The starting design is a 64-residue minibinder that lays two helices and their connecting loop against a mostly helical face of its target, a GIY-YIG domain-containing protein from Bacillaceae. All structures and binding effects here are inferred by computation, not observed.

Starting design: MTDEERIQKGVDEMKWLVRFRKATEDVPGMKKIINRNMKRLFKEYADYPEFKKIAKELLKELNQ

Target: MINKIEALLKEKGYAFDPESWNSINMPYTKTANNPASLDFIQNQLGTTAGIYLFKSANDEILYIGKGAPLFKRIKSHYNKLSIENTRSKRIQYFQSMEQKHPTIFWIEINDQADRELVEHMLAYTLKPLYKKHLFI

A model of the two together, with the target as the first chain:
């Protein structure tokens, strides 16, 4: 399965292995939720659409998502770190990721249909902790 | 782009989706996503009977 999928993705120019992706050079921390740090991230991403993932310092895949543009989704995750007293389990999860010192990896995929296919397939193969219910 | 080139582009995308569907047959939810994409191609290429003929033959491979 994986070898055939990797070949199919390469035909369209997509890397399958997240370690070959781009990474965001900004810590995922509450203090990085500020205008200068977000502008730095925006300059890295521009208007790019694609897939991203959070990988902990211990190589755990914490979350996989997609965005068009990617920056809109990435900014939203940083903003969640500044929300106080939330009862949202989703927001609590993104806040809990800060202590795992994750790196955010991303790849450009301009085609919306391809983003959906790749995101779904990566969620199945990499089994991110947040997306467990997609595999039932 | 000529009509022949456009039709071939659509056929190549349909072939890729069929191969992807076969490679991911064990992936929950993938069939629904791929079928939606195939339906979008049929709508996009609705004015090209040659595309429909080839695409329907390709879909028979998934049902065998």
């Amino acid at each position: 399965m994986i070898n055939k999928i990797e070949a199919l993705l390469k035909e369209k120019g997509y890397a399958f292995d997240p370690e070959s992706w781009n990474s965001i050079n900004m810590p995922y921390t509450k203090t990085a939720n500020n205008p200068a740090s977000l502008d730095f991230i925006q300059n890295q991403l521009g208007t790019t659409a694609g897939i991203y993932l959070f990988k902990s310092a211990n190589d755990e895949i914490l979350y996989i998502g997609k965005g068009a543009p990617l920056f809109k989704r990435i900014k939203s995750h940083y903003n969640k770190l500044s929300i106080e007293n939330t009862r949202s389990k989703r927001i609590q999860y993104f806040q809990s990721m800060e202590q795992k010192h994750p790196t955010i990896f991303w790849i450009e995929i301009n085609d919306q249909a391809d983003r959906e296919l790749v995101e779904h397939m990566l969620a199945y193969t990499l089994k991110p902790l947040y997306k467990k219910h997609l595999f039932i | 782009m000529t009509d022949e080139e456009r039709i071939q582009k659509g056929v190549d995308e349909m072939k890729w989706l069929v191969r992807f569907r076969k490679a991911t047959e064990d992936v929950p939810g993938m069939k629904k996503i791929i079928n939606r994409n195939m339906k979008r191609l049929f709508k996009e290429y609705a004015d090209y009977p040659e595309f429909k003929k080839i695409a329907k033959e390709l879909l028979k491979e998934l049902n065998q």

The binder's first helix sets Trp16, Phe20 and Thr24 on a hydrophobic patch formed by target Ile5, Leu8, Leu117 and Met121. Its loop rests on target Tyr124, and its second helix adds Met30, Ile33 and Ile34 to the interface. Binder Glu13, Arg19 and Arg36 form salt bridges with target Lys12, Glu11 and Glu116, respectively. Each mutant is compared with the parent sequence, meaning the best design so far.

Is there any binding penalty from N37F, in the second helix?

Result: Yes, a large predicted penalty. Asn37 only grazes target Ala113 and Leu117, whereas phenylalanine packs against both and against Asp114, and binder Ile34 loses its contact with Leu117. A wholly nonpolar ring may be a poor neighbour for the acidic Asp114. Asn37 stays.

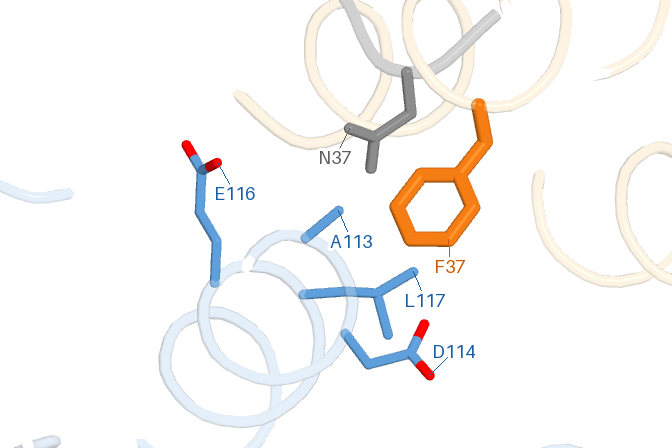
N37F, with the old side chain in gray, the new one in orange, and target Ala113, Asp114, Glu116 and Leu117 in blue. Throughout, dashed lines are the polar contacts of just the one model drawn; the text counts only contacts that most of the models share.

Does W16L, in the first helix, give the target a stronger partner?

Result: No, a far weaker one is predicted. Trp16 lies against target Leu8, Lys12 and Leu117 and hydrogen-bonds to the Leu8 backbone, while the mutant cannot be placed reliably. Leucine lacks both the broad ring and its NH donor, and either loss could matter.

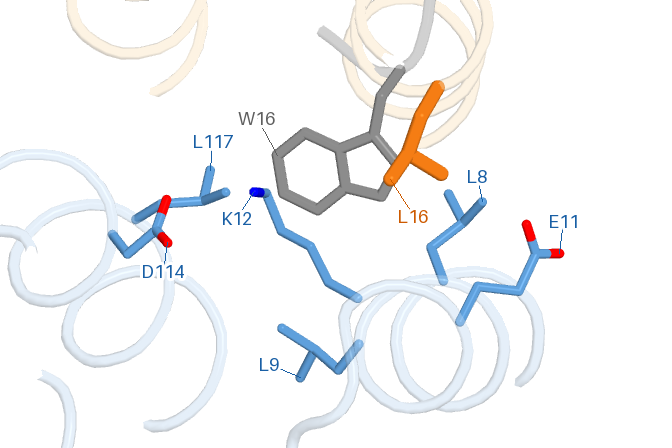
W16L among target Leu8, Lys12, Leu117 and their neighbours.

Would you expect N37Y to loosen the binder's hold?

Result: No, the modelled hold tightens, and N37Y enters the parent sequence. Where asparagine hardly reaches the target, tyrosine packs against target Gln112, Ala113 and Glu116 and hydrogen-bonds to Gln112 and Glu116. Since phenylalanine fares badly, the hydroxyl is probably what makes a ring suit this polar spot.

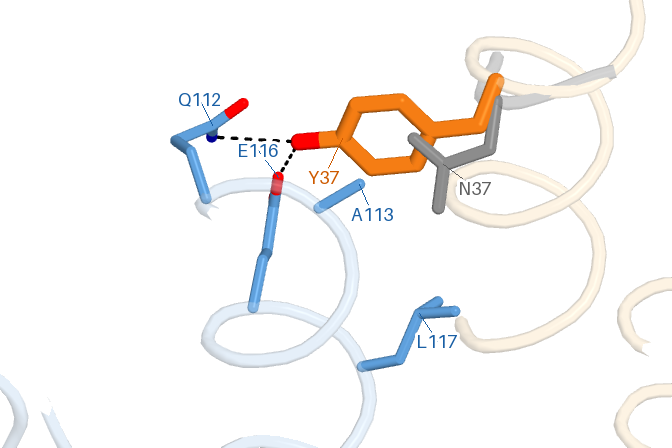
N37Y beside target Gln112, Ala113, Glu116 and Leu117.

Would the M30V mutant, altered early in the second helix, bind better or worse than the parent sequence?

Result: Better, by prediction, so M30V is carried forward with N37Y. Methionine presses on target Leu117, His120 and Met121, which valine merely brushes. However, binder Phe20 now reaches target Leu9, and binder Thr24 and Val27 reach target Met121, suggesting that a shorter side chain lets its neighbours settle closer. The gain comes even though binder Tyr37 gives up its hydrogen bonds to target Gln112 and Glu116.

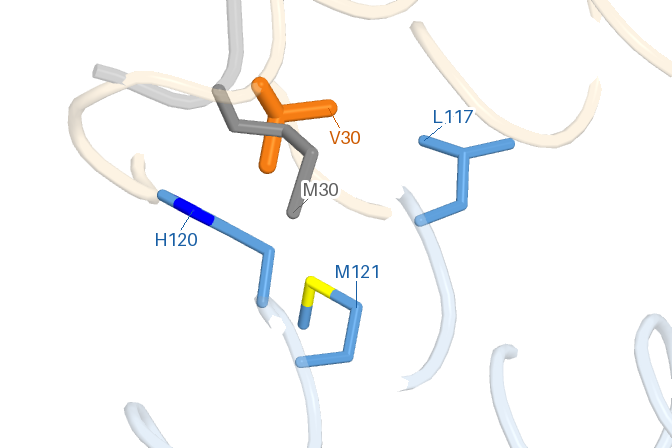
M30V facing target Leu117, His120 and Met121.

Before R36H goes on the order sheet, does this second-helix mutation hurt binding?

Result: Yes, computed binding suffers badly. The salt bridge to target Glu116 disappears, and histidine meets target Ile136 instead. The binder shifts, pulling its Phe20 off target Leu9 and Leu117. Short and mostly uncharged, histidine probably cannot replace arginine as an anchor.

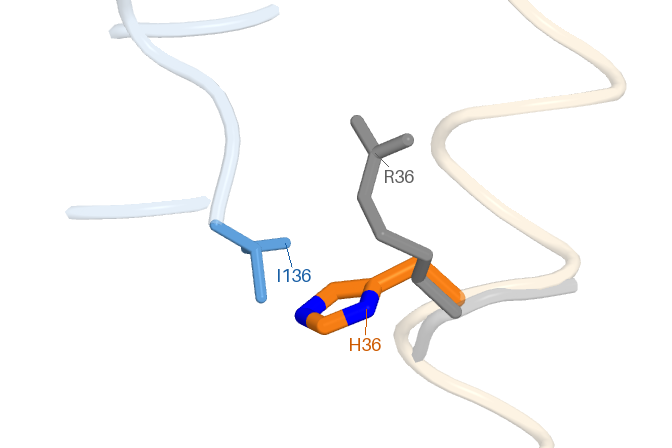
R36H near target Ile136, with the old binder laid onto the new pose.

Does R19F, in the first helix, favour or disfavour binding?

Result: It strongly disfavours predicted binding. Arg19 rests on target Leu8 and pairs with target Glu11, but no dependable arrangement emerges for the mutant. Phenylalanine could offer packing but no charge, so the salt bridge may be the important loss.

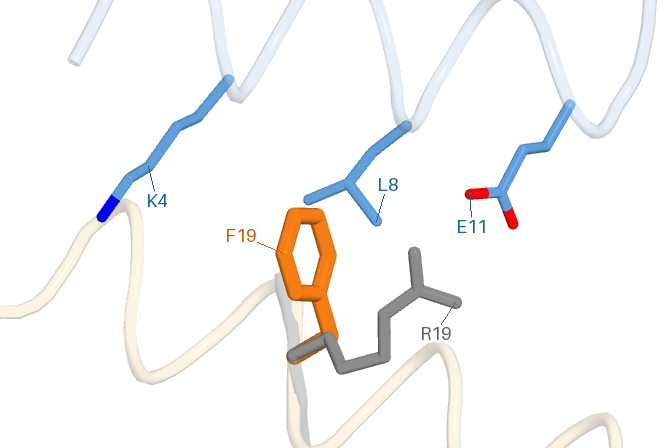
R19F laid onto the earlier design's pose, near target Lys4, Leu8 and Glu11.

Does the loop mutation D26F carry any binding penalty?

Result: None is predicted, and no bonus either. Asp26 just skims target Tyr124, and phenylalanine finds no lasting contact, so this position seems to contribute little. The parent sequence keeps aspartate.

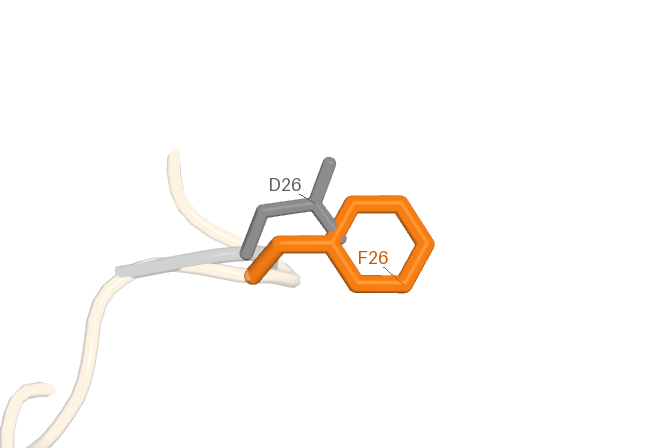
D26F, with no target residue close enough to be drawn.

Could A23K, in the first helix, make the binder a stronger partner?

Result: No, it is expected to be much weaker. Ala23 sits against target Lys4, and with lysine there the binder's placement becomes uncertain. A long cationic side chain plausibly crowds this spot and repels Lys4.

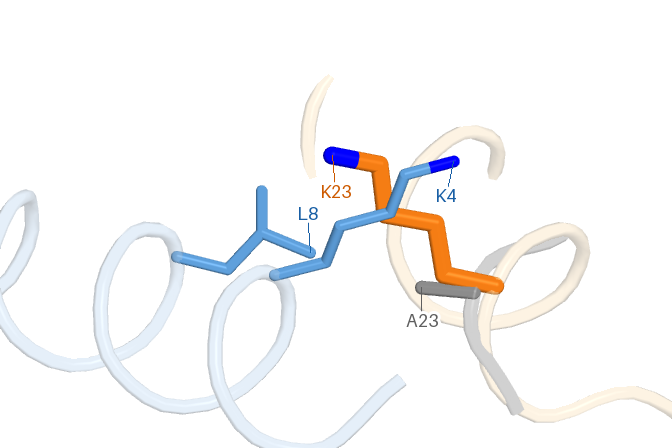
A23K laid onto the earlier design's pose, beside target Lys4 and Leu8.

Should V27Y, in the loop, loosen the hold on the target?

Result: Yes, the modelled hold loosens greatly. Val27 nestles among target Met1, Met121 and Tyr124, whereas the mutant has no well-defined binding position. The niche probably accommodates a compact hydrophobic group but not a phenol ring.

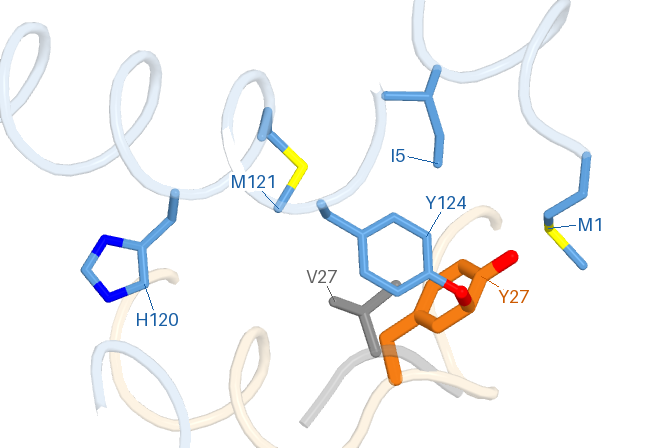
V27Y with target Met1, Ile5, His120, Met121 and Tyr124.

Does the loop mutant P28D bind better or worse than the parent sequence?

Result: Far worse, as computed. The backbone hydrogen bond to target His120 survives, but proline's packing against target Tyr124 is lost. Aspartate is a poor substitute against an aromatic ring, and it may also leave the loop less rigid.

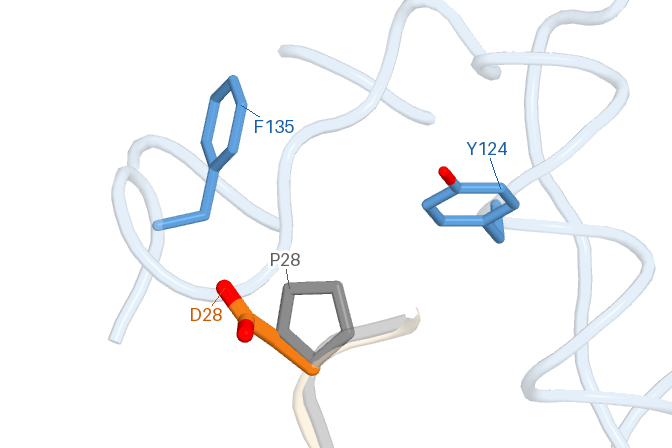
P28D near target Tyr124 and Phe135.

Does V30L hurt binding to the target?

Result: Yes, predicted binding suffers. Leucine makes fuller contact with target His120 and Met121 than valine does, much as methionine did. The extra length seems to bring back the crowding that valine relieved.

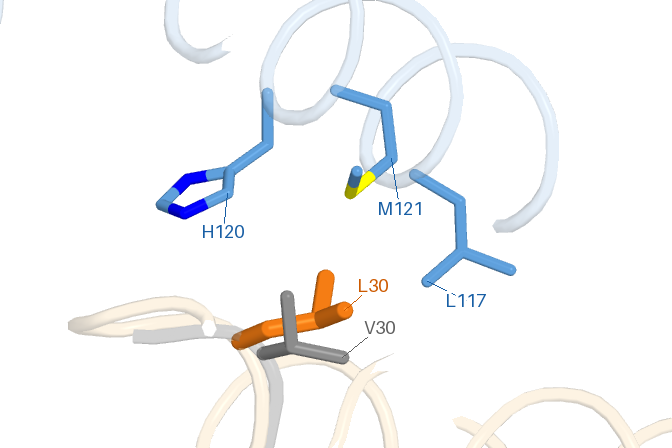
V30L opposite target Leu117, His120 and Met121.

Is binding favoured or disfavoured by V30W?

Result: It is heavily disfavoured in the prediction. Tryptophan reaches well beyond valine, touching target Ile5, His120, Met121, Tyr124 and Phe135, but binder Phe20, Thr24 and Val27 all lose target Met121. The ring apparently acts as a wedge, gaining contacts at its neighbours' expense.

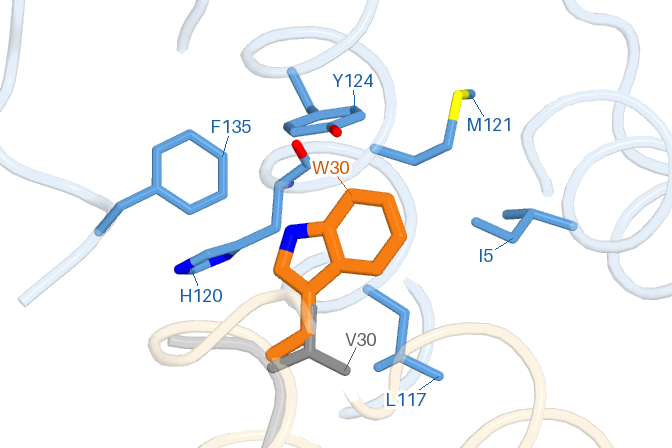
V30W among target Ile5, Leu117, His120, Met121, Tyr124 and Phe135.

Is there a binding penalty for E13R, in the first helix?

Result: Yes, a large one is computed. Glu13 pairs with target Lys12 while lying near the like-charged Asp114. Arginine reverses this, bridging to target Asp111 and Asp114 while lying near Lys12. The binder shifts, and its Arg19, Phe20 and Thr24 lose target Leu8, Leu9 and Ile5, respectively. That lost packing may outweigh the new contacts.

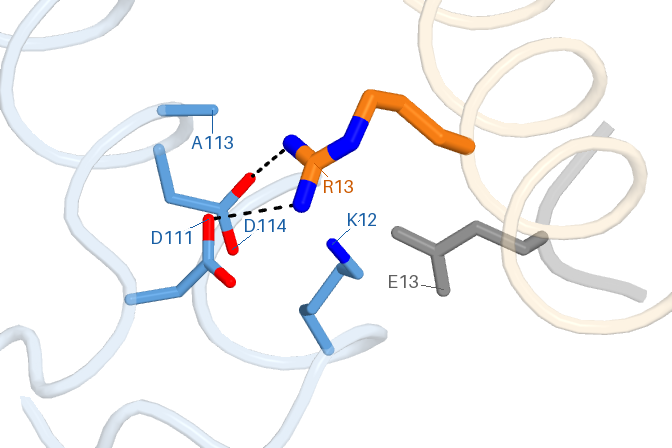
E13R with target Lys12, Asp111, Ala113 and Asp114.

Does V30T offer the target a stronger partner than the parent sequence?

Result: No, a roughly equivalent one is predicted, and valine stays. Threonine rests against target Met121, which valine only grazes. The two share a small branched shape, so size appears to matter more here than polarity.

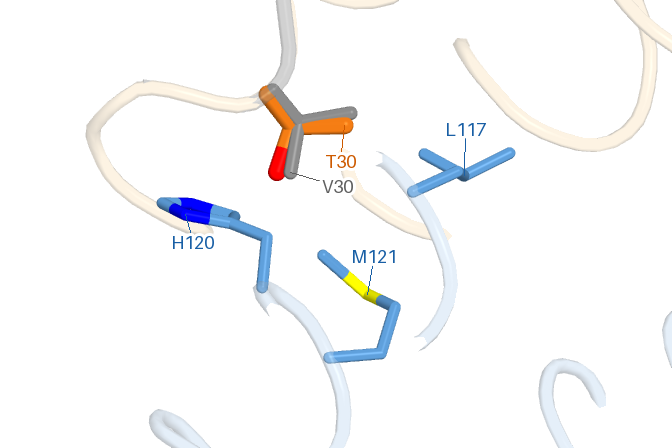
V30T beside target Leu117, His120 and Met121.

Would you expect I34W, in the second helix, to loosen the binder's grip?

Result: Yes, the modelled grip loosens. Isoleucine packs against target Leu117, which tryptophan scarcely touches. Binder Glu13 also loses its salt bridge to target Lys12, and binder Phe20 loses target Ile5, suggesting that the bulky ring disturbs the seating of the first helix.

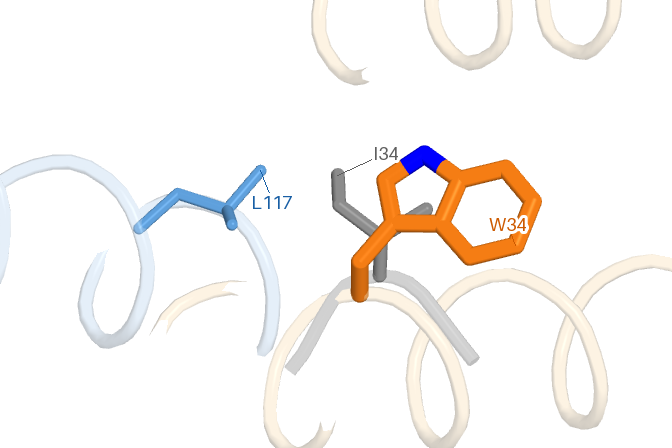
I34W next to target Leu117.

Would the E13K mutant bind better or worse than the parent sequence?

Result: Neither; predicted binding is about the same, and Glu13 stays. Lysine trades the salt bridge with target Lys12 for one with target Asp114, again leaving a like charge nearby. Positive charge alone therefore cannot explain E13R, whose shifted pose is the likelier cause.

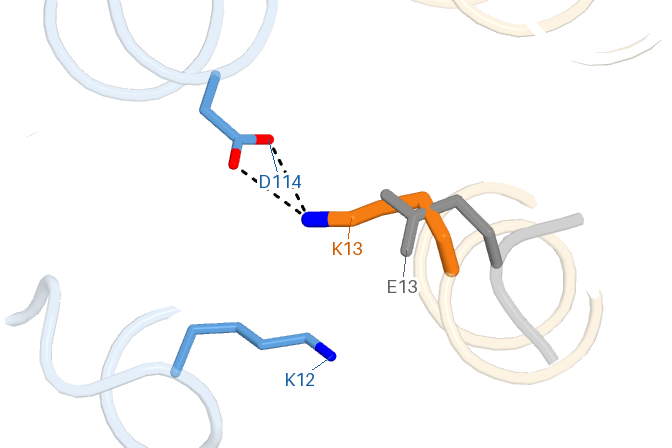
E13K with target Lys12 and Asp114.

If R36Y is up for ordering, should you expect it to hurt binding?

Result: Yes, computed binding suffers severely. Tyrosine gives up the salt bridge to target Glu116 and lies against target Phe135 and Ile136. As with histidine, the binder shifts and its Phe20 leaves target Leu9 and Leu117, supporting the idea that Arg36 keeps the interface aligned.

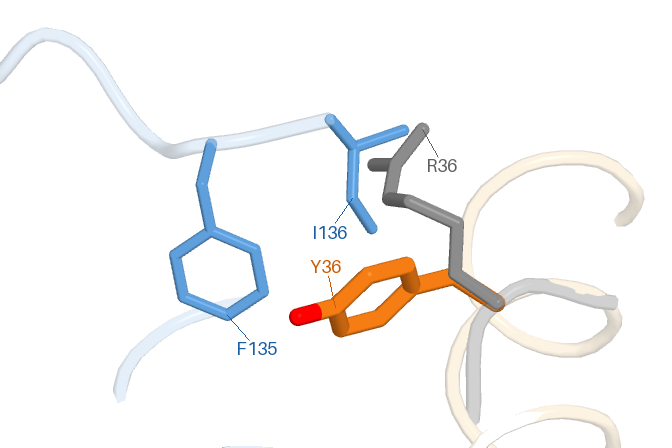
R36Y near target Phe135 and Ile136, with the old binder laid onto the new pose.

The best design overall is M30V+N37Y, predicted to bind far better than the starting design: MTDEERIQKGVDEMKWLVRFRKATEDVPGVKKIINRYMKRLFKEYADYPEFKKIAKELLKELNQ

In its confidently modelled interface, binder Tyr37 hydrogen-bonds to target Lys12 and Asp114, and binder Arg40 forms a salt bridge with target Asp111.

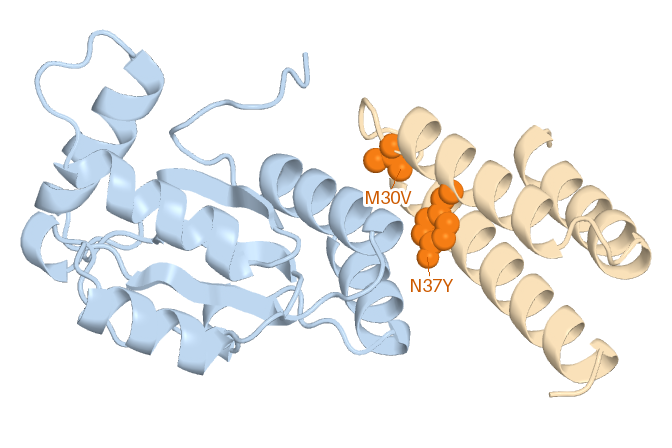
The final complex, with the target pale blue, the binder pale orange and the M30V+N37Y side chains as orange spheres.

The predictions favour a binder that covers the target's hydrophobic patch with Trp16 and Phe20, supported by Ile33 and Ile34, and keeps compact residues at the close approaches: Ala23, Val27 and Pro28. Binder position 30 does best with a small branched side chain, valine or threonine. Around this core, they favour Arg19 and Arg36 opposite target Glu11 and Glu116, and a ring able to hydrogen-bond at binder position 37. Binder position 26 tolerates phenylalanine, and position 13 accepts glutamate or lysine but not arginine. The changes to avoid are removing the salt bridges of Arg19 or Arg36, shrinking Trp16, placing phenylalanine at 37 or aspartate at 28, and adding bulk at 23, 27, 30 or 34, even when the larger residue touches more of the target.